Scientist: The target is the HTH-type transcriptional regulator/antitoxin HipB from Actinomycetes.

Target sequence: MPTIKARKASDLASIVRAVREESGLSQTELAERIGLSREYVVNLETGQPTLYARRLFRIMHELGITVSLEYQDSARDDDGVTASNKRT

Starting binder: SEEEEEEEEERLAEELVNDLKILITLASKSGAVRITFTFDKDSSDSLIALVAEKLAKLDSGIPIVVERAQ

Predicted complex (target, then binder):
Amino acid sequence: MPTIKARKASDLASIVRAVREESGLSQTELAERIGLSREYVVNLETGQPTLYARRLFRIMHELGITVSLEYQDSARDDDGVTASNKRT
Amino acid sequence: SEEEEEEEEERLAEELVNDLKILITLASKSGAVRITFTFDKDSSDSLIALVAEKLAKLDSGIPIVVERAQ
Repeated sequence: MPTIKARKASDLASIVRAVREESGLSQTELAERIGLSREYVVNLETGQPTLYARRLFRIMHELGITVSLEYQDSARDDDGVTASNKRT
Repeated sequence: SEEEEEEEEERLAEELVNDLKILITLASKSGAVRITFTFDKDSSDSLIALVAEKLAKLDSGIPIVVERAQ
């Protein structure tokens, strides 16, 4: 499974953009899905951290917290059985 | 003072978890199947417990894991 780690606000911006683009969503579509304003999503992805994003990652950094997001591989990646078959 | 430091830690935990709701929502809606918060080994035991308790009360729609780095 792909795992993405975030330690600062710029990491969050990169994660949001990467996930959104892999999902085929526009910034507006992502904002609608998550119940946030499009402006919030745009600011997050363009590196203009919101008050919340700056505070969040400053607090996490000061407290030694790493965030990992796990994503399910596509149905085609269920062929990971093939990859794991040959672990000798 | 010690009282102020303890209240600051509780305030930080509350602020952290409130902000984490946004991150968790983004992760869930963008297709994440699990989110893990890993604390450094040097992290305060009380802080980890506070954050874990507050996160456990969330109804986030995806599994939230709290762990300490080994």

Colleague: None of these binders has been made or tested, so all structures and binding effects are predictions.

Scientist: The first variant swaps the binder's Asp19 to Leu, Leu20 to Val, Leu23 to Ala and Phe39 to Asp. On the target, the aspartate touches Tyr52 and Leu56, the leucines Leu56, Leu12 and Val67, and the phenylalanine Ile65. What happens?

Colleague: It scores below the starting design. The binder shifts, bringing Leu19 against target Leu12 and Ala23 against target Leu69, while Val20 and Asp39 make little contact. Shrinking or charging nonpolar side chains probably costs packing.

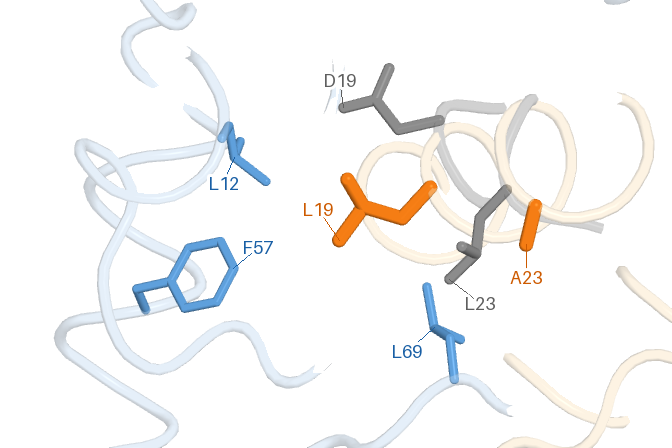
Asp19 to Leu and Leu23 to Ala, with the old binder overlaid on the new pose: old side chains gray, new ones orange, and target Leu12, Phe57 and Leu69 blue. Each close-up shows one of several predicted models, with close polar atoms joined by dashes; the discussion ignores those that don't recur across predictions.

Scientist: What about Glu15 to Ser, Ser30 to Glu and Arg34 to Lys? Glu15 and Arg34 form salt bridges with target Arg55 and Glu70, while Ser30 touches target Val19 and hydrogen-bonds to Tyr71.

Colleague: The predicted effect is negative. Lys34 keeps its salt bridge, so the likelier costs are the bridge lost at Ser15 and the hydrogen bond lost at Glu30.

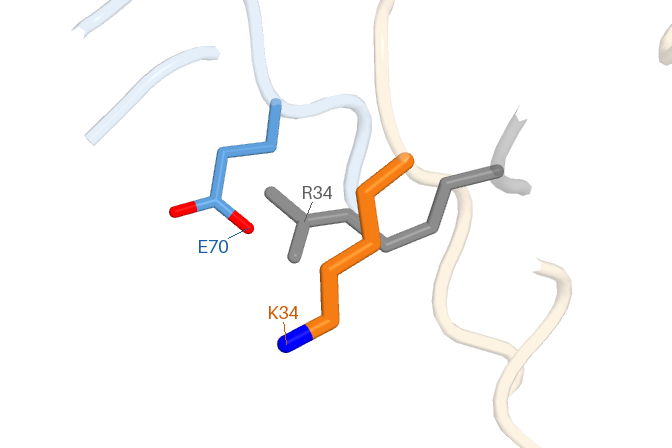
Arg34 to Lys beside target Glu70.

Scientist: And Leu20 to Lys, Arg34 to His and Asp40 to Asn? Leu20 rests on target Leu56, and the other two make backbone hydrogen bonds with target Glu70 and Gly64.

Colleague: These are predicted to impair binding severely, and the binder cannot be placed reliably. Putting charge beside a nonpolar patch while giving up Arg34's salt bridge may be responsible.

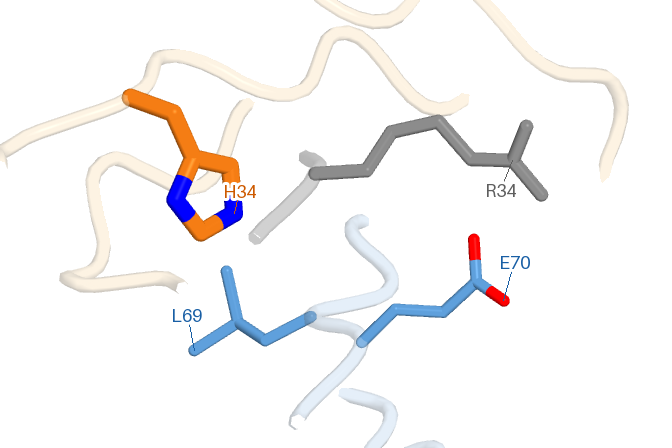
Arg34 to His near target Leu69 and Glu70, with the variant overlaid on the earlier pose.

Scientist: Take Leu16 to Phe, Lys29 to Ile and Thr38 to Ile. Leu16 touches target Ile59 and Met60, Lys29 touches target Arg33 and Ile34, and Thr38 pairs with the backbone of target Thr66.

Colleague: This is a better predicted binder and becomes the running best. Phe16 lies against target Leu56, Met60, Leu63 and Ile65, Ile29 meets target Val19, and Ile38 keeps the backbone bond. Fuller hydrophobic packing probably helps, though no single swap can take the credit.

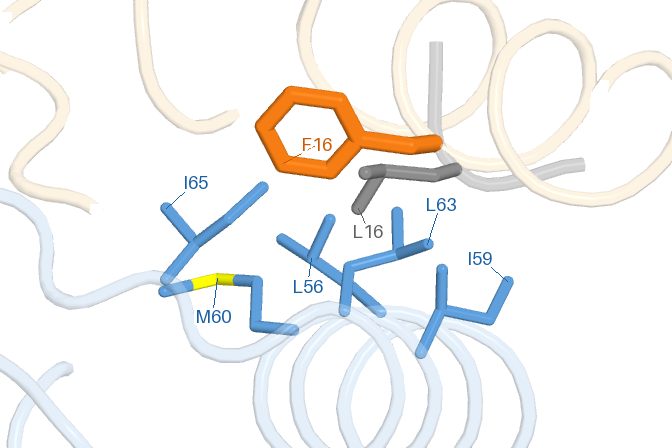
Leu16 to Phe among target Leu56, Ile59, Met60, Leu63 and Ile65.

Scientist: From there, what of Ile22 to Val, Ser30 to Phe, Ile35 to Thr and Thr36 to Ser? On the target, the isoleucines touch Leu36, Tyr40 and Leu69, the serine bonds to Tyr71, and the threonine pairs with Ser68's backbone.

Colleague: It scores far below the running best, with no dependable bound structure. Phenylalanine may be too bulky at position 30, and the swaps at 35 and 36 may weaken the binder's strand.

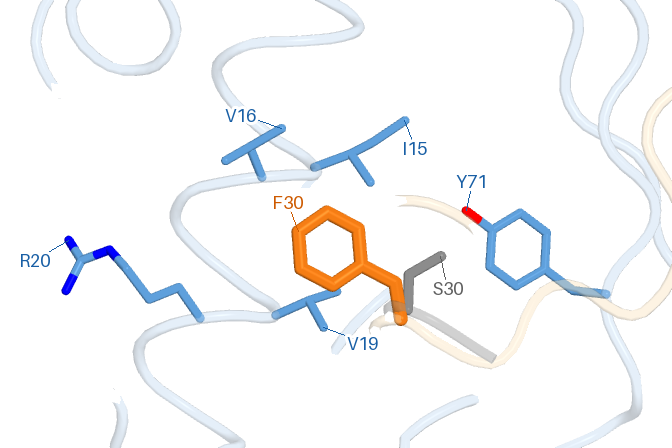
Ser30 to Phe with target Ile15, Val16, Val19, Arg20 and Tyr71.

Scientist: How about Ile22 to Pro, Val33 to Ala, Ile35 to Val and Ser43 to Arg? Besides those isoleucine contacts, Val33 touches target Glu70 and Tyr71, and Ser43 grazes target Leu63 and Gly64.

Colleague: The set is predicted to be harmless, but isn't kept. Pro22 touches target Leu36 and Tyr52, and Arg43 lies against target Leu63 and Gly64. Ala33 retains its backbone bond and Val35 still reaches target Leu69, suggesting that smaller side chains suffice there.

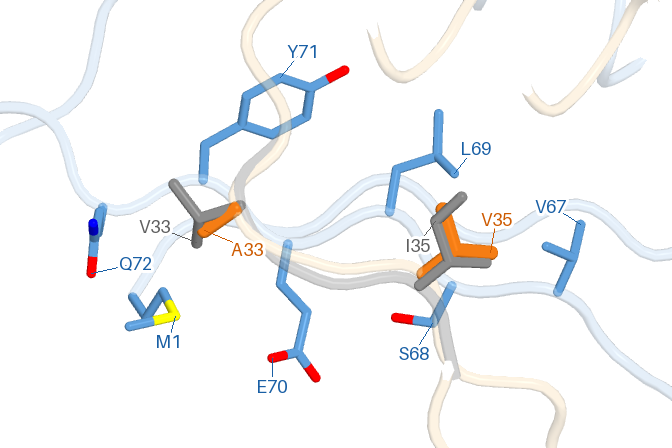
Val33 to Ala and Ile35 to Val along target Val67 through Gln72.

Scientist: Consider Glu15 to Gly, Leu26 to Asp and Asp40 to Pro. Glu15 now brushes target Ile59, Leu26 rests on target Val16, and Asp40 bonds to target Gly64's backbone.

Colleague: That is predicted to be harmful. The binder shifts, and Asp26 touches target Leu12 and Leu44 and hydrogen-bonds to Tyr40. Pro40, lacking an amide hydrogen, loses the backbone bond. That loss and the charge replacing a nonpolar contact are plausible causes.

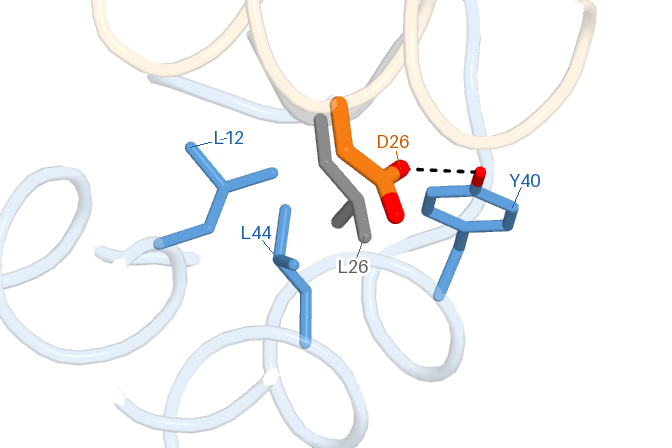
Leu26 to Asp with target Leu12, Tyr40 and Leu44, the old binder overlaid on the new pose.

Scientist: What about Leu20 to Val, Val33 to Glu, Ile38 to Val and Phe39 to His? Leu20 skims target Leu56, while the strand residues meet target Glu70, Tyr71, Thr66 and Ile65.

Colleague: It scores level with the running best, which stays. His39 makes only faint contact, but Glu33 and Val38 preserve their backbone bonds, which probably explains the tolerance at those two positions.

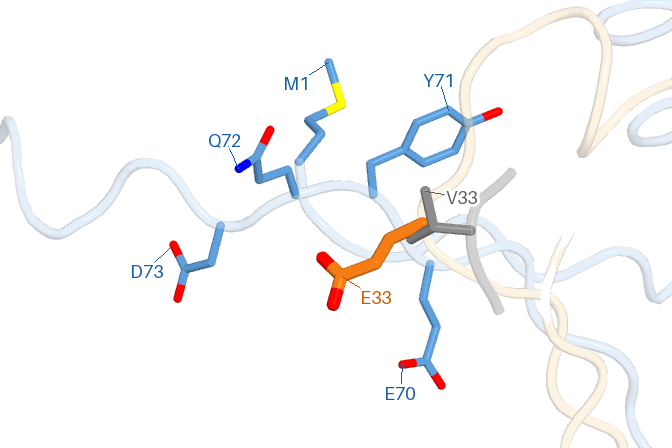
Val33 to Glu near target Glu70, Tyr71 and Gln72.

Scientist: And Phe39 to His with Glu7 to Ala and Asp40 to Ala? Phe39 touches target Ile65, Asp40 meets target Gly64, and Glu7 has no lasting partner.

Colleague: This is a poorer predicted binder. His39 again sits loosely, Ala40 keeps the backbone bond, and Ala7 stays off the interface. Since His39 is tolerated in the previous variant, the contacts don't explain the drop.

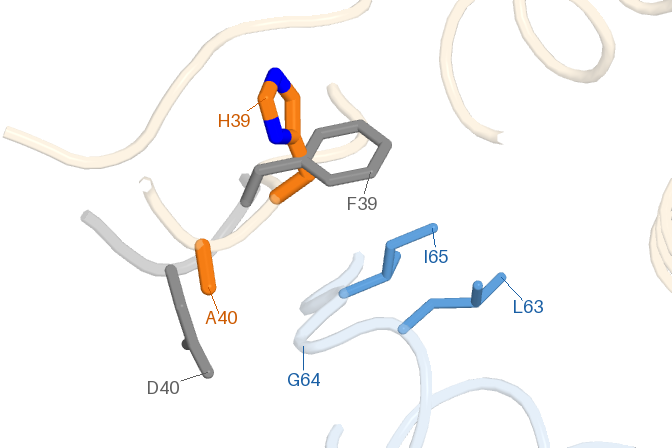
Asp40 to Ala and Phe39 to His beside target Leu63, Gly64 and Ile65.

Scientist: Take Glu15 to Asn, Leu23 to Gly, Ala32 to Leu and Ile35 to Arg. The old residues meet target Ile59 (lightly), Val67, Tyr71 and Leu69, respectively.

Colleague: The predicted effect is strongly negative, and no reliable placement emerges. Glycine probably removes packing and loosens the helix, while arginine brings charge to a nonpolar site.

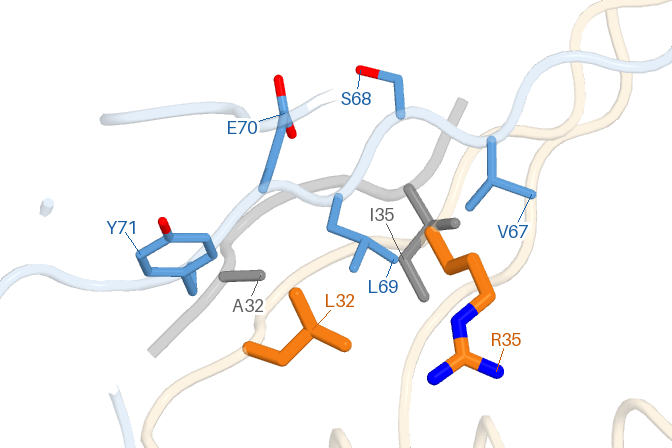
Ala32 to Leu and Ile35 to Arg along target Val67 through Tyr71.

Scientist: What of Glu15 to Arg, Asp19 to Glu and Ile22 to Pro? Glu15 grazes target Ile59, Asp19 bridges to target Arg55 and touches Leu56, and Ile22 meets target Leu36 and Tyr40.

Colleague: The predicted effect is neutral, so none is kept. Glu19 preserves the salt bridge and Pro22 still touches target Leu36. Arg15 sits near the like-charged target Arg55, a cost perhaps offset by added packing elsewhere.

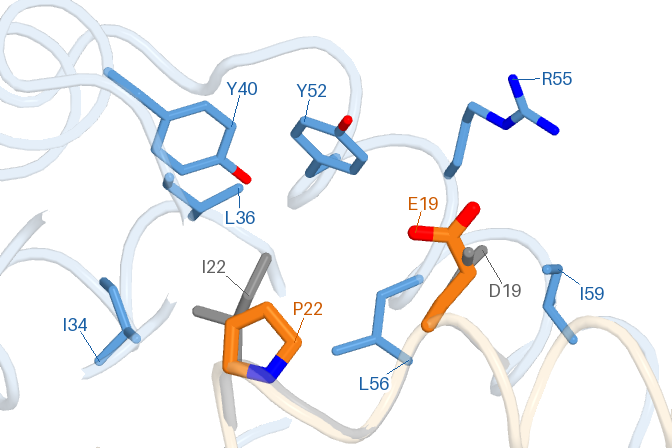
Asp19 to Glu and Ile22 to Pro with target Leu36, Tyr40, Arg55 and Leu56.

Scientist: How about Thr25 to Lys, Ser30 to Gly, Ile35 to Val and Ser43 to Arg? In order, their target partners are Ile34, Tyr71, Leu69 and, faintly, Leu63 and Gly64.

Colleague: Together they are predicted to improve binding, giving a new running best. Lys25 and Val35 keep those partners, Arg43 makes firmer contact, and Gly30 gives up a hydrogen bond. The binder's helix gains contacts with target Tyr52, Ile34 and Leu30, perhaps because glycine lets it settle closer, though that swap isn't isolated.

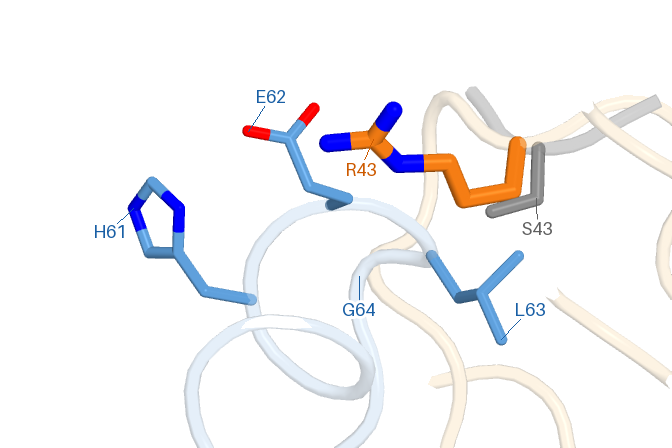
Ser43 to Arg beside target His61, Glu62, Leu63 and Gly64.

Scientist: From there, consider Ile22 to Phe, Lys25 to Met and Ile29 to Trp. Ile22 touches target Leu36 and Tyr52, Lys25 target Ile34, and Ile29 target Val19, Leu30 and Arg33.

Colleague: The variant scores below the running best. Met25 keeps its partner, Phe22 adds target Val16, Ile34 and Leu44, and Trp29 adds target Ser23 and Leu25. Yet binder Leu26 loses target Ile34, so the large rings may disturb their neighbor's fit.

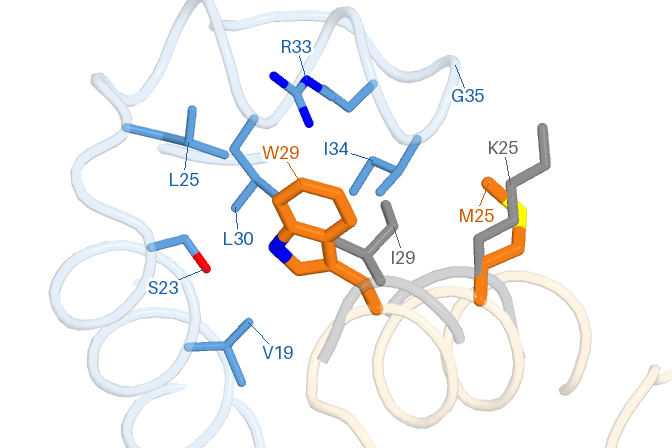
Ile29 to Trp and Lys25 to Met with target Val19, Ser23, Leu25, Leu30, Arg33 and Ile34.

Scientist: And Leu20 to Ala, Asp40 to Glu and Glu53 to Arg? Leu20 skims target Leu56, Asp40 bonds to target Gly64, and Glu53 is off the interface.

Colleague: Predicted binding is about unchanged, and the running best stays. Glu40 keeps the backbone bond, and the other positions apparently have little contact to lose.

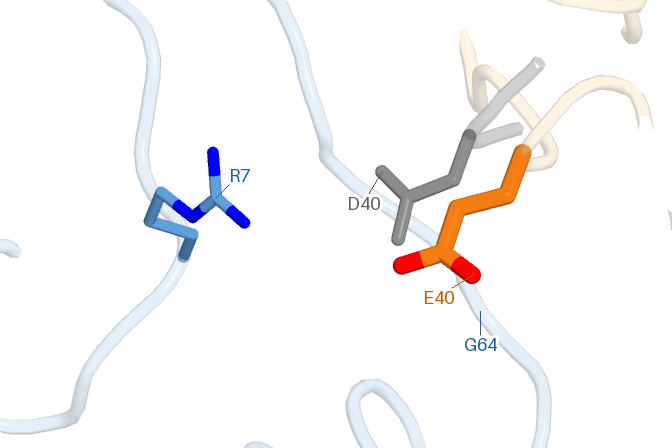
Asp40 to Glu with target Arg7 and Gly64.

Scientist: What about Asp19 to Ala, Leu20 to Ala, Val33 to Ala and Ile38 to Thr? The helix pair meets target Tyr52, Arg55 and Leu56, and the strand pair target Glu70 through Gln72 and Thr66.

Colleague: These are predicted to be harmless, though not carried forward. Ala19 loses the salt bridge but still touches target Tyr52 and Leu56, and both strand backbone bonds survive. That bridge seems dispensable here.

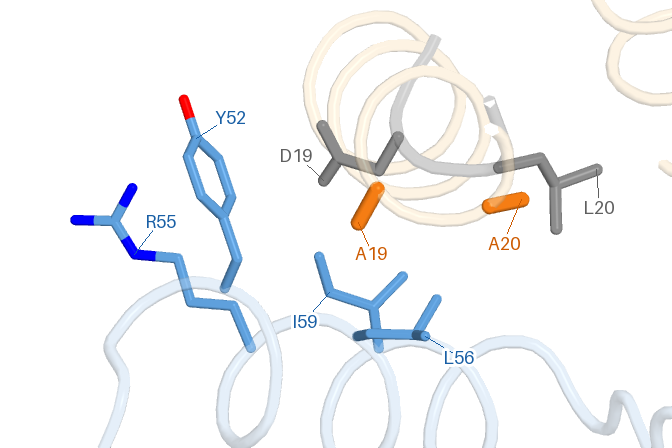
Asp19 to Ala and Leu20 to Ala near target Tyr52, Arg55, Leu56 and Ile59.

Scientist: Take Val33 to Ala, Thr36 to Val and Phe37 to Val. Val33 lies along target Glu70 through Gln72, Thr36 pairs with target Ser68, and Phe37 touches target Ile65 and Val67.

Colleague: It scores above the running best and replaces it. The backbone bonds hold, Val36 adds contact with target Glu70, and Val37 keeps target Ile65. Binder Phe16 and Leu20 now reach target Val67, and Leu23 reaches target Leu69. Removing the ring may make room for the helix, and valine suits a strand, but these effects can't be separated.

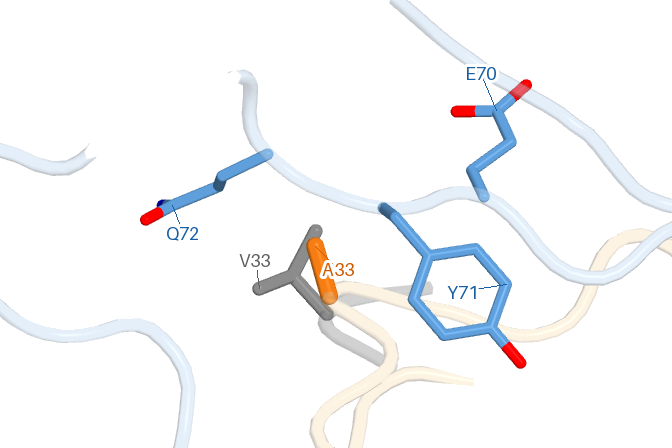
Val33 to Ala beside target Glu70, Tyr71 and Gln72.

Scientist: What of Phe16 to Trp, Leu23 to Met, Ala27 to Tyr and Val36 to Asn? Phe16 fills the patch around target Met60, Leu23 touches target Val67 and Leu69, Ala27 target Leu69, and Val36 target Ser68 and Glu70.

Colleague: This is a much poorer predicted binder. Trp16 loses target Leu63, Met23 moves to target Leu12 and Leu56, Tyr27 adds target Ile15, and Asn36 hydrogen-bonds to target Glu70. Binder Leu20 and Val37 lose their packing, suggesting that the extra bulk disrupts a close fit.

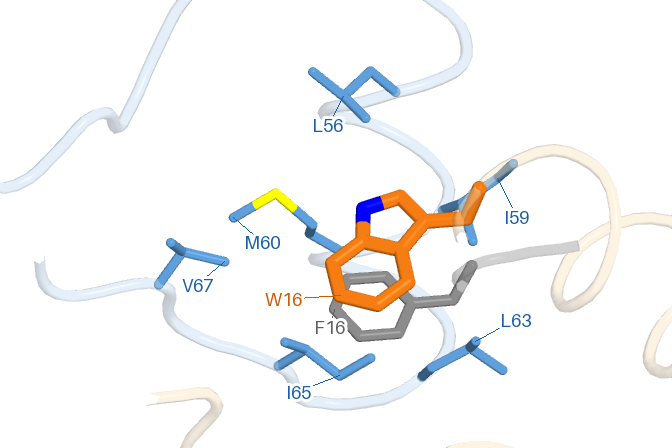
Phe16 to Trp among target Leu56, Ile59, Met60, Leu63, Ile65 and Val67.

Scientist: Which design is best overall?

Colleague: The one that adds Ala33, Val36 and Val37 to the earlier Phe16, Ile29, Ile38, Lys25, Gly30, Val35 and Arg43. It scores far above the start, with a confidently predicted interface.

Final binder: SEEEEEEEEERLAEEFVNDLKILIKLASIGGAARVVVIFDKDRSDSLIALVAEKLAKLDSGIPIVVERAQ

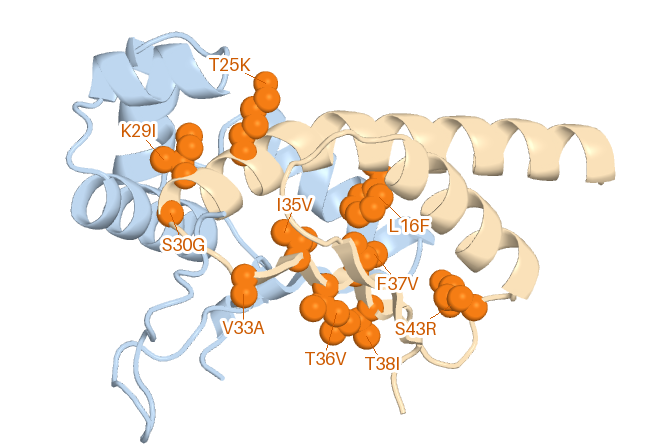
The final complex, with the target pale blue, the binder pale orange and side chains changed from the start as orange spheres.

Scientist: So what does this target want from a binder?

Colleague: The predictions favor a helix with a nonpolar face beside a strand that pairs with the target's own. On the helix, Phe16 covers the patch around target Met60 and Ile65, Leu23 and a small Ala27 meet target Leu69, and medium-sized Ile22, Leu26 and Ile29 cover the surface around target Leu36, Ile34 and Val19.

Binder positions 33, 34, 36, 38 and 40 make backbone bonds with target Glu70, Ser68, Thr66 and Gly64, and several accept varied side chains. The favored design has compact valines at 35 to 37, Phe39 against target Ile65, and a positive charge at 34 facing target Glu70.

Because the swaps come in groups, the cautions are inferences. The predictions disfavor charge at binder positions 20, 26, 35 and 39, very small residues at 23, large ones at 27 and 30, and proline at 40. They also disfavor enlarging several residues on the packed helix face at once, even when that adds contacts.